User: How does an antibody grip a surface that mixes exposed carboxylates with patches of leucine and tryptophan? That is the problem at this site on the allergen Asp f 15.

Target: MKSSILSTAVLLLSLSKLALFQQVMPVTYDENYDNGHMDLLTTACSDGSNGLVTKGFNVTGDLPTFPGVGAAFSVEGWNSSNCGKCYKLTFKHTGMAMPVIAIDQAGNGFNIAKAAMDQLTGGRATDLGNVSMAVIEAATGDCWM

Starting antibody Fv: VH: QVQLQESGPGLVKPSETLSLTCTVSGFSITEYLLHWVRQAPGKGLEWLGVISGDGITKYNTPFTSRLTISVDTSKNQFSLKLSSVTAADTAVYYCARTEEGALAHWGQGTLVTVSS VL: EIVLTQSPDFQSVTPKEKVTITCRASQSVKSKLHWYQQKPDQSPKLLIKHASTLASGIPSRFSGSGSGTDFTLTINSLEAEDAATYYCQQHQALPLTFGQGTKLEIK

In silico complex, binder last:
């Protein structure tokens, strides 16, 4: 009885923490992010104390999750404290998920590499164009950062 | 307050190296991208290149063989060297710093004339 | 590289008129387009960042609009001090590129 109550409380706490930050957002794609030589200095996450170029990353291919990179809702502008953050995107229809590193400013969702969108949608990026996905912030280690 | 100031010789002979320094203040030079932009008399603006505090450089294609941008963090300075100059390199040279991807802060510019 | 083409190259304008300057990109720059004002013998001055955001200290008679490939700088009720050359600039891709400039003169 006492161990069962403790186990239940721990499980409920874990689920609550996951649910607090999970959101459904629109996701689009941009083939420019498929370029592993795209200069990060053209992004909102270029310079400043939170910038990726400031931290020694030069091109998109330097990021461990490439092509899992893109513009993200949480990057409100240049030098955002959310630059380089790791997100897990899940397309519920396929059940596929992957890590995406935030590298640029987006409005209300994500704009990701076409290859990343194809991985999540089972090759349907061009057909679908703009889809809703579940988004959760993940630990930096989940993006190998 | 953010300030940038170009300095260097105003006259350079053909085939020699144009050398300029930009002295900065009001920000950490190691945390920002620093640009060189030039403007030939009566002409438009031309981006030359950029350097980070870690020394990552990118140059505009026509200049890749002649242009060197370097940074000296101990002096809050970054510099431009353009080799093998001709009359076509006569221009006002600006140093600038980005803010939100825009060139928000500019030096006052220095005219460099390439003439015998 | 991304070519920016401004229109017109030059315009002579009466004070208090509305002025429109356009910038067309050879490929999409999304909203990574900025506008500068340059007066004779002065450095360029940032007016508009990210297509539509007014830079600090810029009068509200200046505004910008557009996304993708087609952008507009508008000056509502032109002032004599607005006589200058105006440039658009993109930062979507290296090399960074500028439009050829639009010179505004006062009649």
């Amino acid at each position: 009885m006492k161990s069962s109550i403790l186990s239940t409380a721990v499980l409920l706490l874990s689920l609550s923490k996951l649910a607090l930050f999970q959101q459904v957002m629109p996701v689009t794609y941009d083939e420019n992010y498929d370029n592993g030589h795209m200069d990060l200095l053209t992004t909102a996450c270029s310079d400043g104390s939170n910038g990726l170029v400031t931290k020694g990353f030069n091109v998109t291919g330097d990021l461990p999750t490439f092509p899992g990179v893109g513009a993200a809702f949480s990057v409100e502008g240049w030098n955002s404290s959310n630059c380089g953050k790791c997100y897990k995107l899940t397309f519920k229809h396929t059940g596929m998920a992957m890590p995406v590193i935030a590298i640029d400013q987006a409005g209300n969702g994500f704009n990701i590499a076409k290859a990343a969108m194809d991985q999540l949608t089972g090759g349907r990026a061009t057909d679908l164009g703009n889809v809703s996905m579940a988004v959760i912030e993940a630990a930096t280690g989940d993006c190998w950062m | 307050q953010v300030q940038l100031q170009e300095s260097g010789p105003g006259l350079v002979k053909p085939s020699e190296t144009l050398s300029l320094t930009c002295t900065v203040s009001g920000f950490s030079i190691t945390e920002y991208l620093l640009h060189w932009v030039r403007q030939a008399p009566g002409k438009g603006l031309e981006w030359l290149g950029v350097i980070s505090g870690d020394g990552i450089t990118k140059y505009n294609t026509p200049f890749t063989s002649r242009l060197t941008i370097s940074v000296d963090t101990s002096k809050n300075q970054f510099s431009l060297k353009l080799s093998s100059v001709t009359a076509a390199d006569t221009a006002v040279y600006y140093c600038a710093r980005t803010e939100e991807g825009a060139l928000a802060h500019w030096g006052q510019g220095t005219l460099v004339t390439v003439s015998s | 590289e991304i070519v920016l083409t401004q229109s017109p190259d030059f315009q002579s304008v009466t004070p208090k008129e509305k002025v429109t300057i356009t910038c067309r990109a050879s490929q999409s720059v999304k909203s990574k387009l900025h506008w500068y004002q340059q007066k004779p013998d002065q450095s360029p001055k940032l007016l508009i960042k990210h297509a539509s955001t007014l830079a600090s200290g810029i009068p509200s008679r200046f505004s910008g609009s557009g996304s993708g490939t087609d952008f507009t700088l508008t000056i509502n009720s032109l002032e004599a001090e607005d006589a200058a050359t105006y440039y658009c600039q993109q930062h979507q891709a290296l090399p960074l590129t500028f439009g050829q400039g639009t010179k505004l003169e006062i009649k």

Expert: The site consists largely of loops and short helices, where polar groups need partners if buried and nonpolar ones need a matching shape. All structures and binding outcomes here are computed predictions, not measurements. H: and L: mark the antibody's heavy and light chains, and target residues have no prefix. Numbering is sequential along each chain. The reference is the best design so far.

User: How should H:Lys58His be ranked against the starting reference?

Expert: Below it in predicted binding. In CDR-H2, H:Lys58 forms a salt bridge with Asp39, hydrogen-bonds to Asn58 and lies against Leu41. The candidate cannot be placed reliably, but the shorter, mostly uncharged histidine probably cannot maintain that salt bridge.

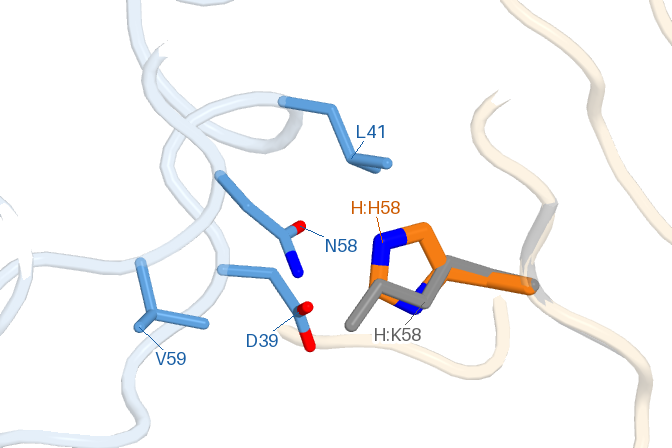
H:Lys58His overlaid on the reference pose near Asp39, Leu41 and Asn58, with the old side chain gray, the new one orange and target residues blue. Throughout, dashed lines are the polar contacts of just the one model drawn; the text follows the consensus of the predictions, so the two can differ.

User: Choose one label for H:Lys58Glu + L:Gln92Lys: beneficial, detrimental or neutral.

Expert: Detrimental, by prediction. No dependable pose emerges. Glutamate would put a negative charge beside Asp39, plausibly turning attraction into repulsion. L:Gln92 in CDR-L3 only grazes Asn32 and Thr42, though its replacement may also contribute.

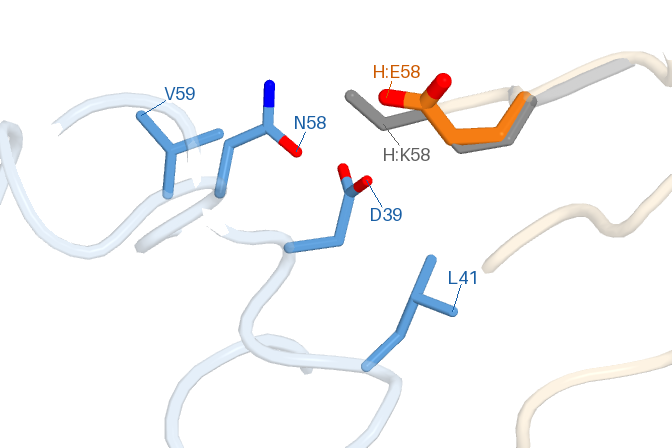
H:Lys58Glu overlaid on the reference pose near Asp39, Leu41 and Asn58.

User: Claim: H:Thr30Ser + L:Ala93Ile and the reference bind about equally. True or false?

Expert: False; the candidate is predicted to bind better and becomes the reference. Before and after, H:30 in CDR-H1 merely brushes Thr54, as L:93 in CDR-L3 does Thr42. Neighbouring L:Gln92 gains a backbone hydrogen bond to Thr42, suggesting a small loop adjustment, but neither substitution can be credited alone.

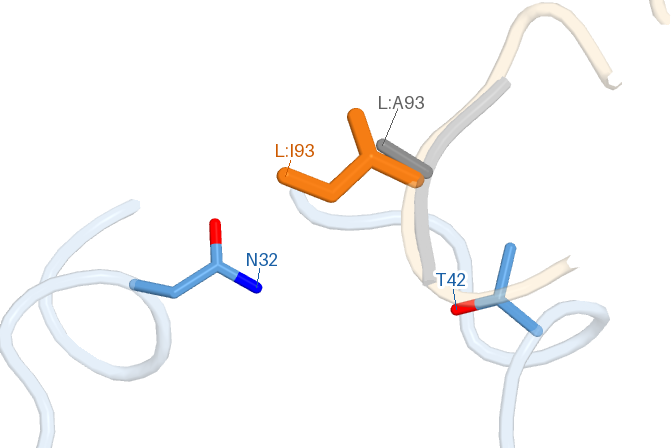
L:Ala93Ile beside Asn32 and Thr42.

User: Where does H:Ile56Leu + H:Glu100Asp rank?

Expert: Above the reference in the predictions, so both substitutions carry forward. In CDR-H2, H:Ile56 rests against Gly56 and Asn58, while leucine retains only Asn58. In CDR-H3, the shorter H:Asp100 still meets Trp78, and H:Thr98 loses its hydrogen bond to Asp47. These contacts do not explain the gain.

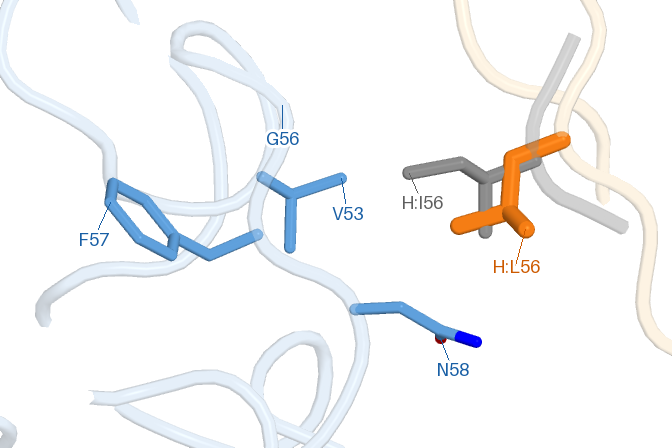
H:Ile56Leu with Val53, Gly56, Phe57 and Asn58.

User: Is H:Tyr32Asp + L:His91Tyr beneficial, detrimental or neutral?

Expert: Strongly detrimental, as modelled. H:Tyr32 in CDR-H1 lies against Trp78, while L:His91 in CDR-L3 contacts Thr42 and hydrogen-bonds to its backbone. The new contacts are uncertain. Aspartate offers little surface to an indole ring, and tyrosine may be too long beside Thr42; either could be responsible.

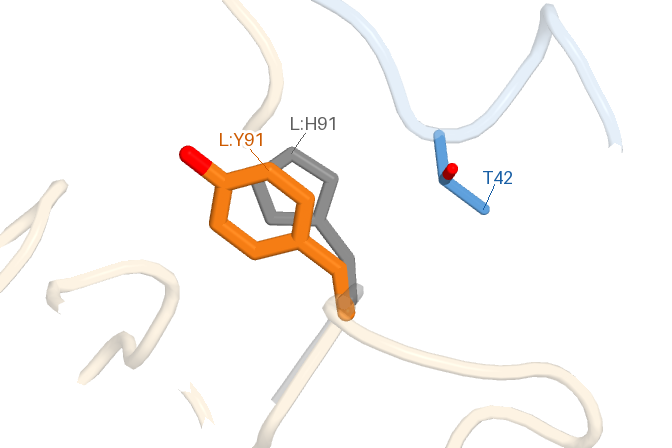
L:His91Tyr overlaid on the reference pose beside Thr42.

User: Claim: H:Leu56Ile binds about as well as the reference. True or false?

Expert: True, predicted binding is about equal, and H:Leu56 stays. Both isomers sit against Asn58, so their branching seems unimportant. This points to H:Glu100Asp as the likelier source of the earlier paired gain.

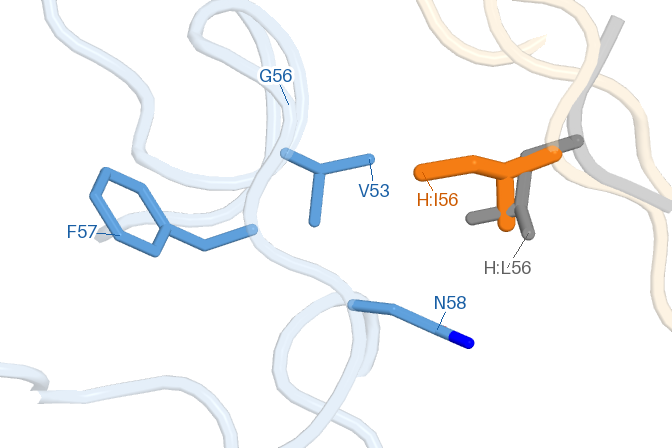
H:Leu56Ile with Val53, Gly56, Phe57 and Asn58.

User: How should L:Ile93Ala be ranked?

Expert: Level with the reference in computed binding, so L:Ile93 remains. Large or small, the side chain only skims Thr42. That hints that H:Thr30Ser matters more in their pairing, although the background has since changed.

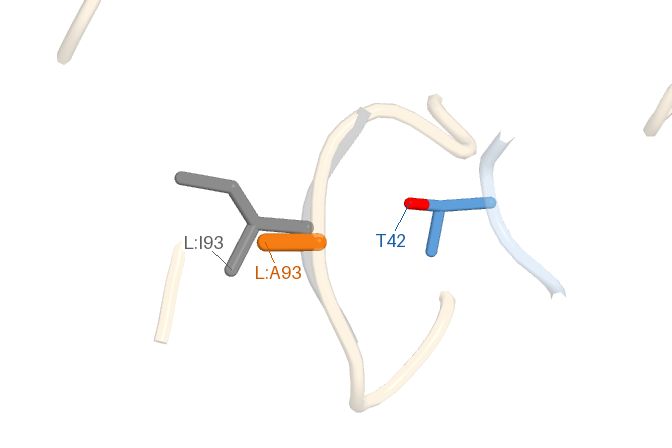
L:Ile93Ala beside Thr42.

User: Which label fits H:Leu33Phe + H:Asp100Glu?

Expert: Detrimental, with a large predicted loss. H:Leu33 in CDR-H1 nestles against Leu41 and Asp47 and makes a backbone hydrogen bond to Asp47, while H:Asp100 meets Trp78. The candidate has no trustworthy pose. Glutamate at H:100 fits in earlier designs, so crowding by the rigid phenyl ring is a reasonable suspicion, though both changes may cost something.

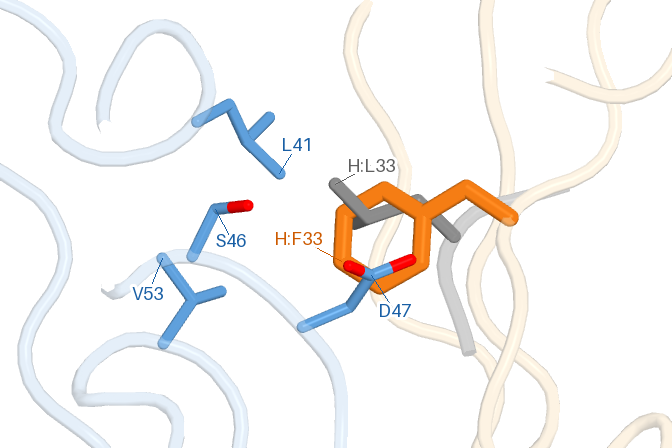
H:Leu33Phe among Leu41, Ser46, Asp47 and Val53.

User: True or false: L:Gln92Ser + L:Leu94Tyr and the reference bind about equally?

Expert: False; the candidate is expected to bind far worse. L:Leu94 in CDR-L3 covers Asp39, Leu41 and Thr42, whereas tyrosine loses Asp39. Serine at L:92 keeps a faint contact with Thr42 but none with Asn32. Elsewhere, H:Tyr32 gains contact with Gly48, but H:Lys58 loses its hydrogen bond to Asn58 and L:Lys32 its salt bridge with Asp104. The bulkier ring may shift the whole interface, though its effect is not isolated.

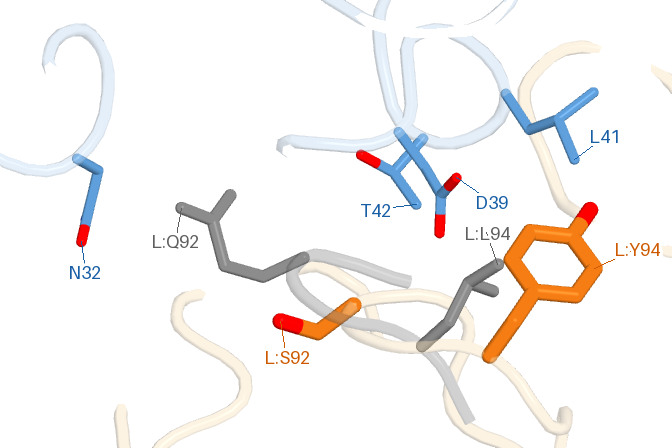
L:Gln92Ser + L:Leu94Tyr with Asn32, Asp39, Leu41 and Thr42.

User: Where does H:Glu31Asp + L:Leu94Arg stand against the reference?

Expert: Far below it, by prediction. H:Glu31 in CDR-H1 lies against Ser49 and shares a backbone-to-backbone hydrogen bond with Gly48. Without a reliable pose, the reasons are inferred: aspartate may reach Ser49 less well, and arginine brings length and charge to leucine's spot beside Leu41, which nearby Asp39 may not offset.

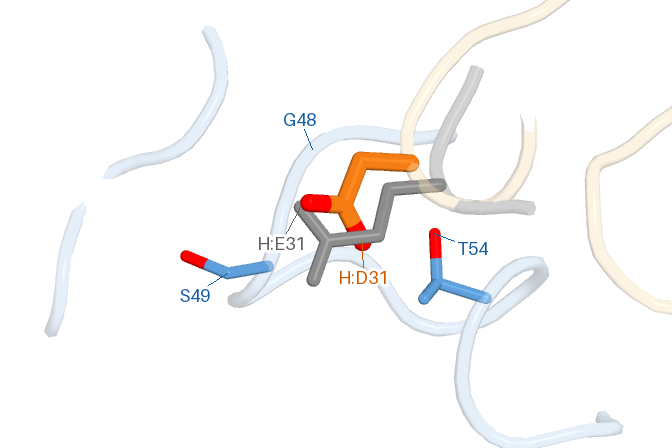
H:Glu31Asp near Gly48, Ser49 and Thr54.

User: Choose a label for H:Tyr32Ile + L:Leu94Thr.

Expert: Detrimental, and heavily so in the model, which cannot settle on a placement. Both replacements are smaller and branch close to the backbone. Isoleucine may cover Trp78 poorly, and threonine may underfill the space by Leu41 and Thr42. Their effects cannot be separated.

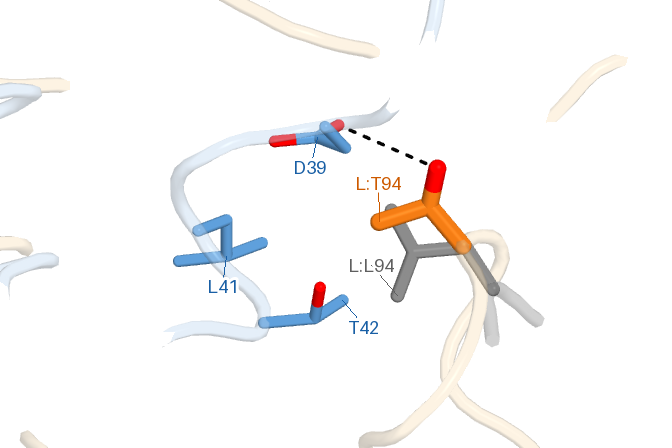
L:Leu94Thr with Asp39, Leu41 and Thr42.

User: Claim: H:Leu56Ile + H:Glu99Ser binds about as well as the reference. True or false?

Expert: True, as computed, and the reference stays. H:56 still meets Asn58. In CDR-H3, serine gives up most of H:Glu99's contact with Trp78, while H:Thr98 regains its hydrogen bond to Asp47. These changes may cancel, or both may be minor.

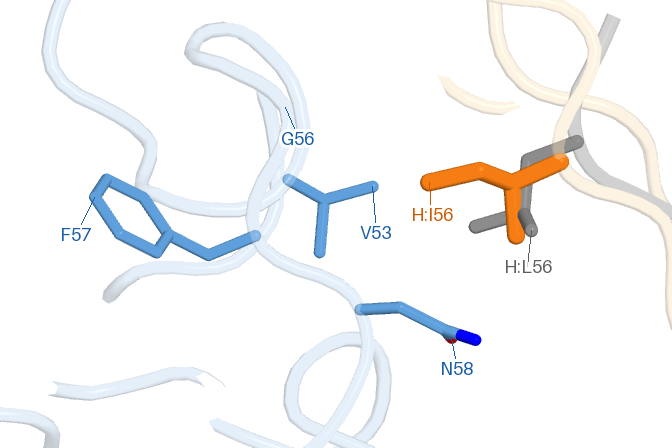
H:Leu56Ile near Val53, Gly56, Phe57 and Asn58.

User: How should H:Glu31Ala be ranked?

Expert: Far below the reference in predicted binding, with no credible pose. Alanine could in principle keep the backbone hydrogen bond to Gly48, so the glutamate side chain seems to matter, perhaps by resting on Ser49 and positioning the loop. Shortening it may likewise contribute to the loss in the H:Glu31Asp pair.

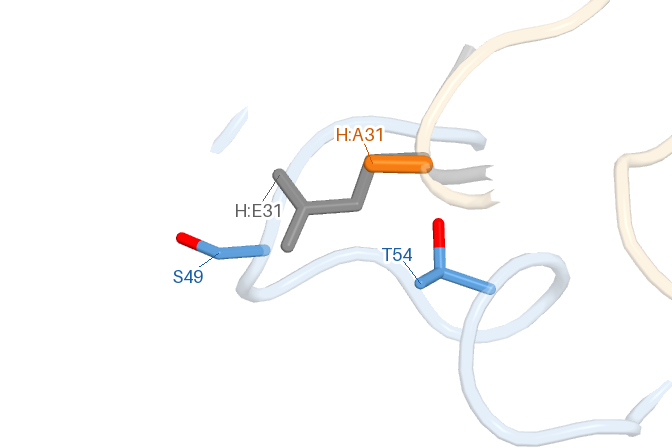
H:Glu31Ala beside Ser49 and Thr54.

User: Is H:Asp54Lys beneficial, detrimental or neutral?

Expert: Beneficial, by prediction, and it becomes the reference. H:Asp54 in CDR-H2 hardly reaches Gly56, whereas lysine hydrogen-bonds to the backbone of Thr54 in a target helix. Lysine is longer and can donate to a carbonyl, which probably explains the gain. Its positive charge may also suit this acidic site.

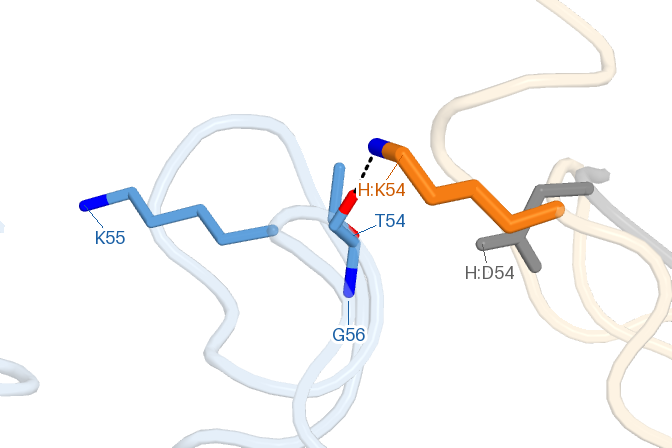
H:Asp54Lys with the target's Thr54, Lys55 and Gly56.

User: Claim: H:Tyr32Arg and the reference bind about equally. True or false?

Expert: True, in the predictions, so H:Tyr32 is kept. Arginine also lies against Trp78, although H:Glu31 loses a backbone hydrogen bond to Thr54. Its flat, cationic end may cover the indole much as a ring does, which aspartate and isoleucine are less equipped to do.

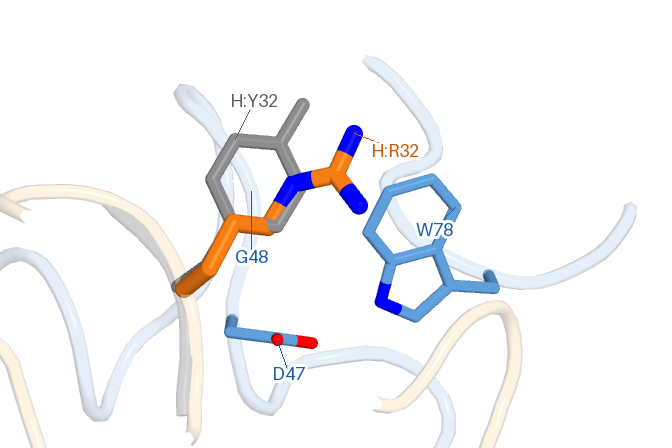
H:Tyr32Arg near Asp47, Gly48 and Trp78.

User: Which design ranks best overall?

Expert: The one carrying H:Thr30Ser + H:Asp54Lys + H:Ile56Leu + H:Glu100Asp + L:Ala93Ile. It is predicted to bind far better than the start, with moderate confidence in the modelled interface.

Its sequence: VH: QVQLQESGPGLVKPSETLSLTCTVSGFSISEYLLHWVRQAPGKGLEWLGVISGKGLTKYNTPFTSRLTISVDTSKNQFSLKLSSVTAADTAVYYCARTEDGALAHWGQGTLVTVSS VL: EIVLTQSPDFQSVTPKEKVTITCRASQSVKSKLHWYQQKPDQSPKLLIKHASTLASGIPSRFSGSGSGTDFTLTINSLEAEDAATYYCQQHQILPLTFGQGTKLEIK

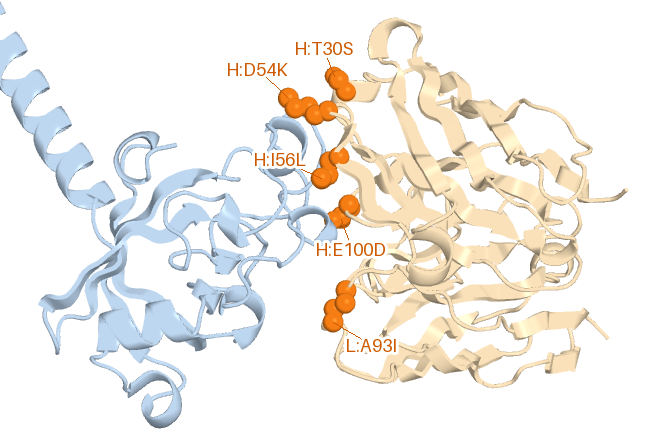
The whole complex, with the target pale blue, the antibody pale orange and side chains that differ from the start as orange spheres.

User: What does this target want from a binder?

Expert: The predictions favor lysines that reach its carboxylates and backbone. Single substitutions support H:Lys58 at Asp39 and H:Lys54 at Thr54. The model also pairs L:Lys30 with Asp30 and L:Lys32 with Asp104, though neither is varied. Acidic residues have a place too: glutamate is favored at H:31 beside Ser49, and probably aspartate at H:100.

Around Leu41 and Thr42, the favored side chains are leucines at H:33 and L:94 and a hydrogen-bonding histidine at L:91, on evidence from paired substitutions only. Trp78 appears to suit a broad, flat partner at H:32, either tyrosine or arginine. There is more freedom at H:56, H:99 and L:93.

The predictions argue against histidine or glutamate at H:58 and against shortening H:Glu31. More tentatively, they disfavor smaller side chains at H:32, an aromatic ring at H:33 or L:94, and arginine or threonine at L:94.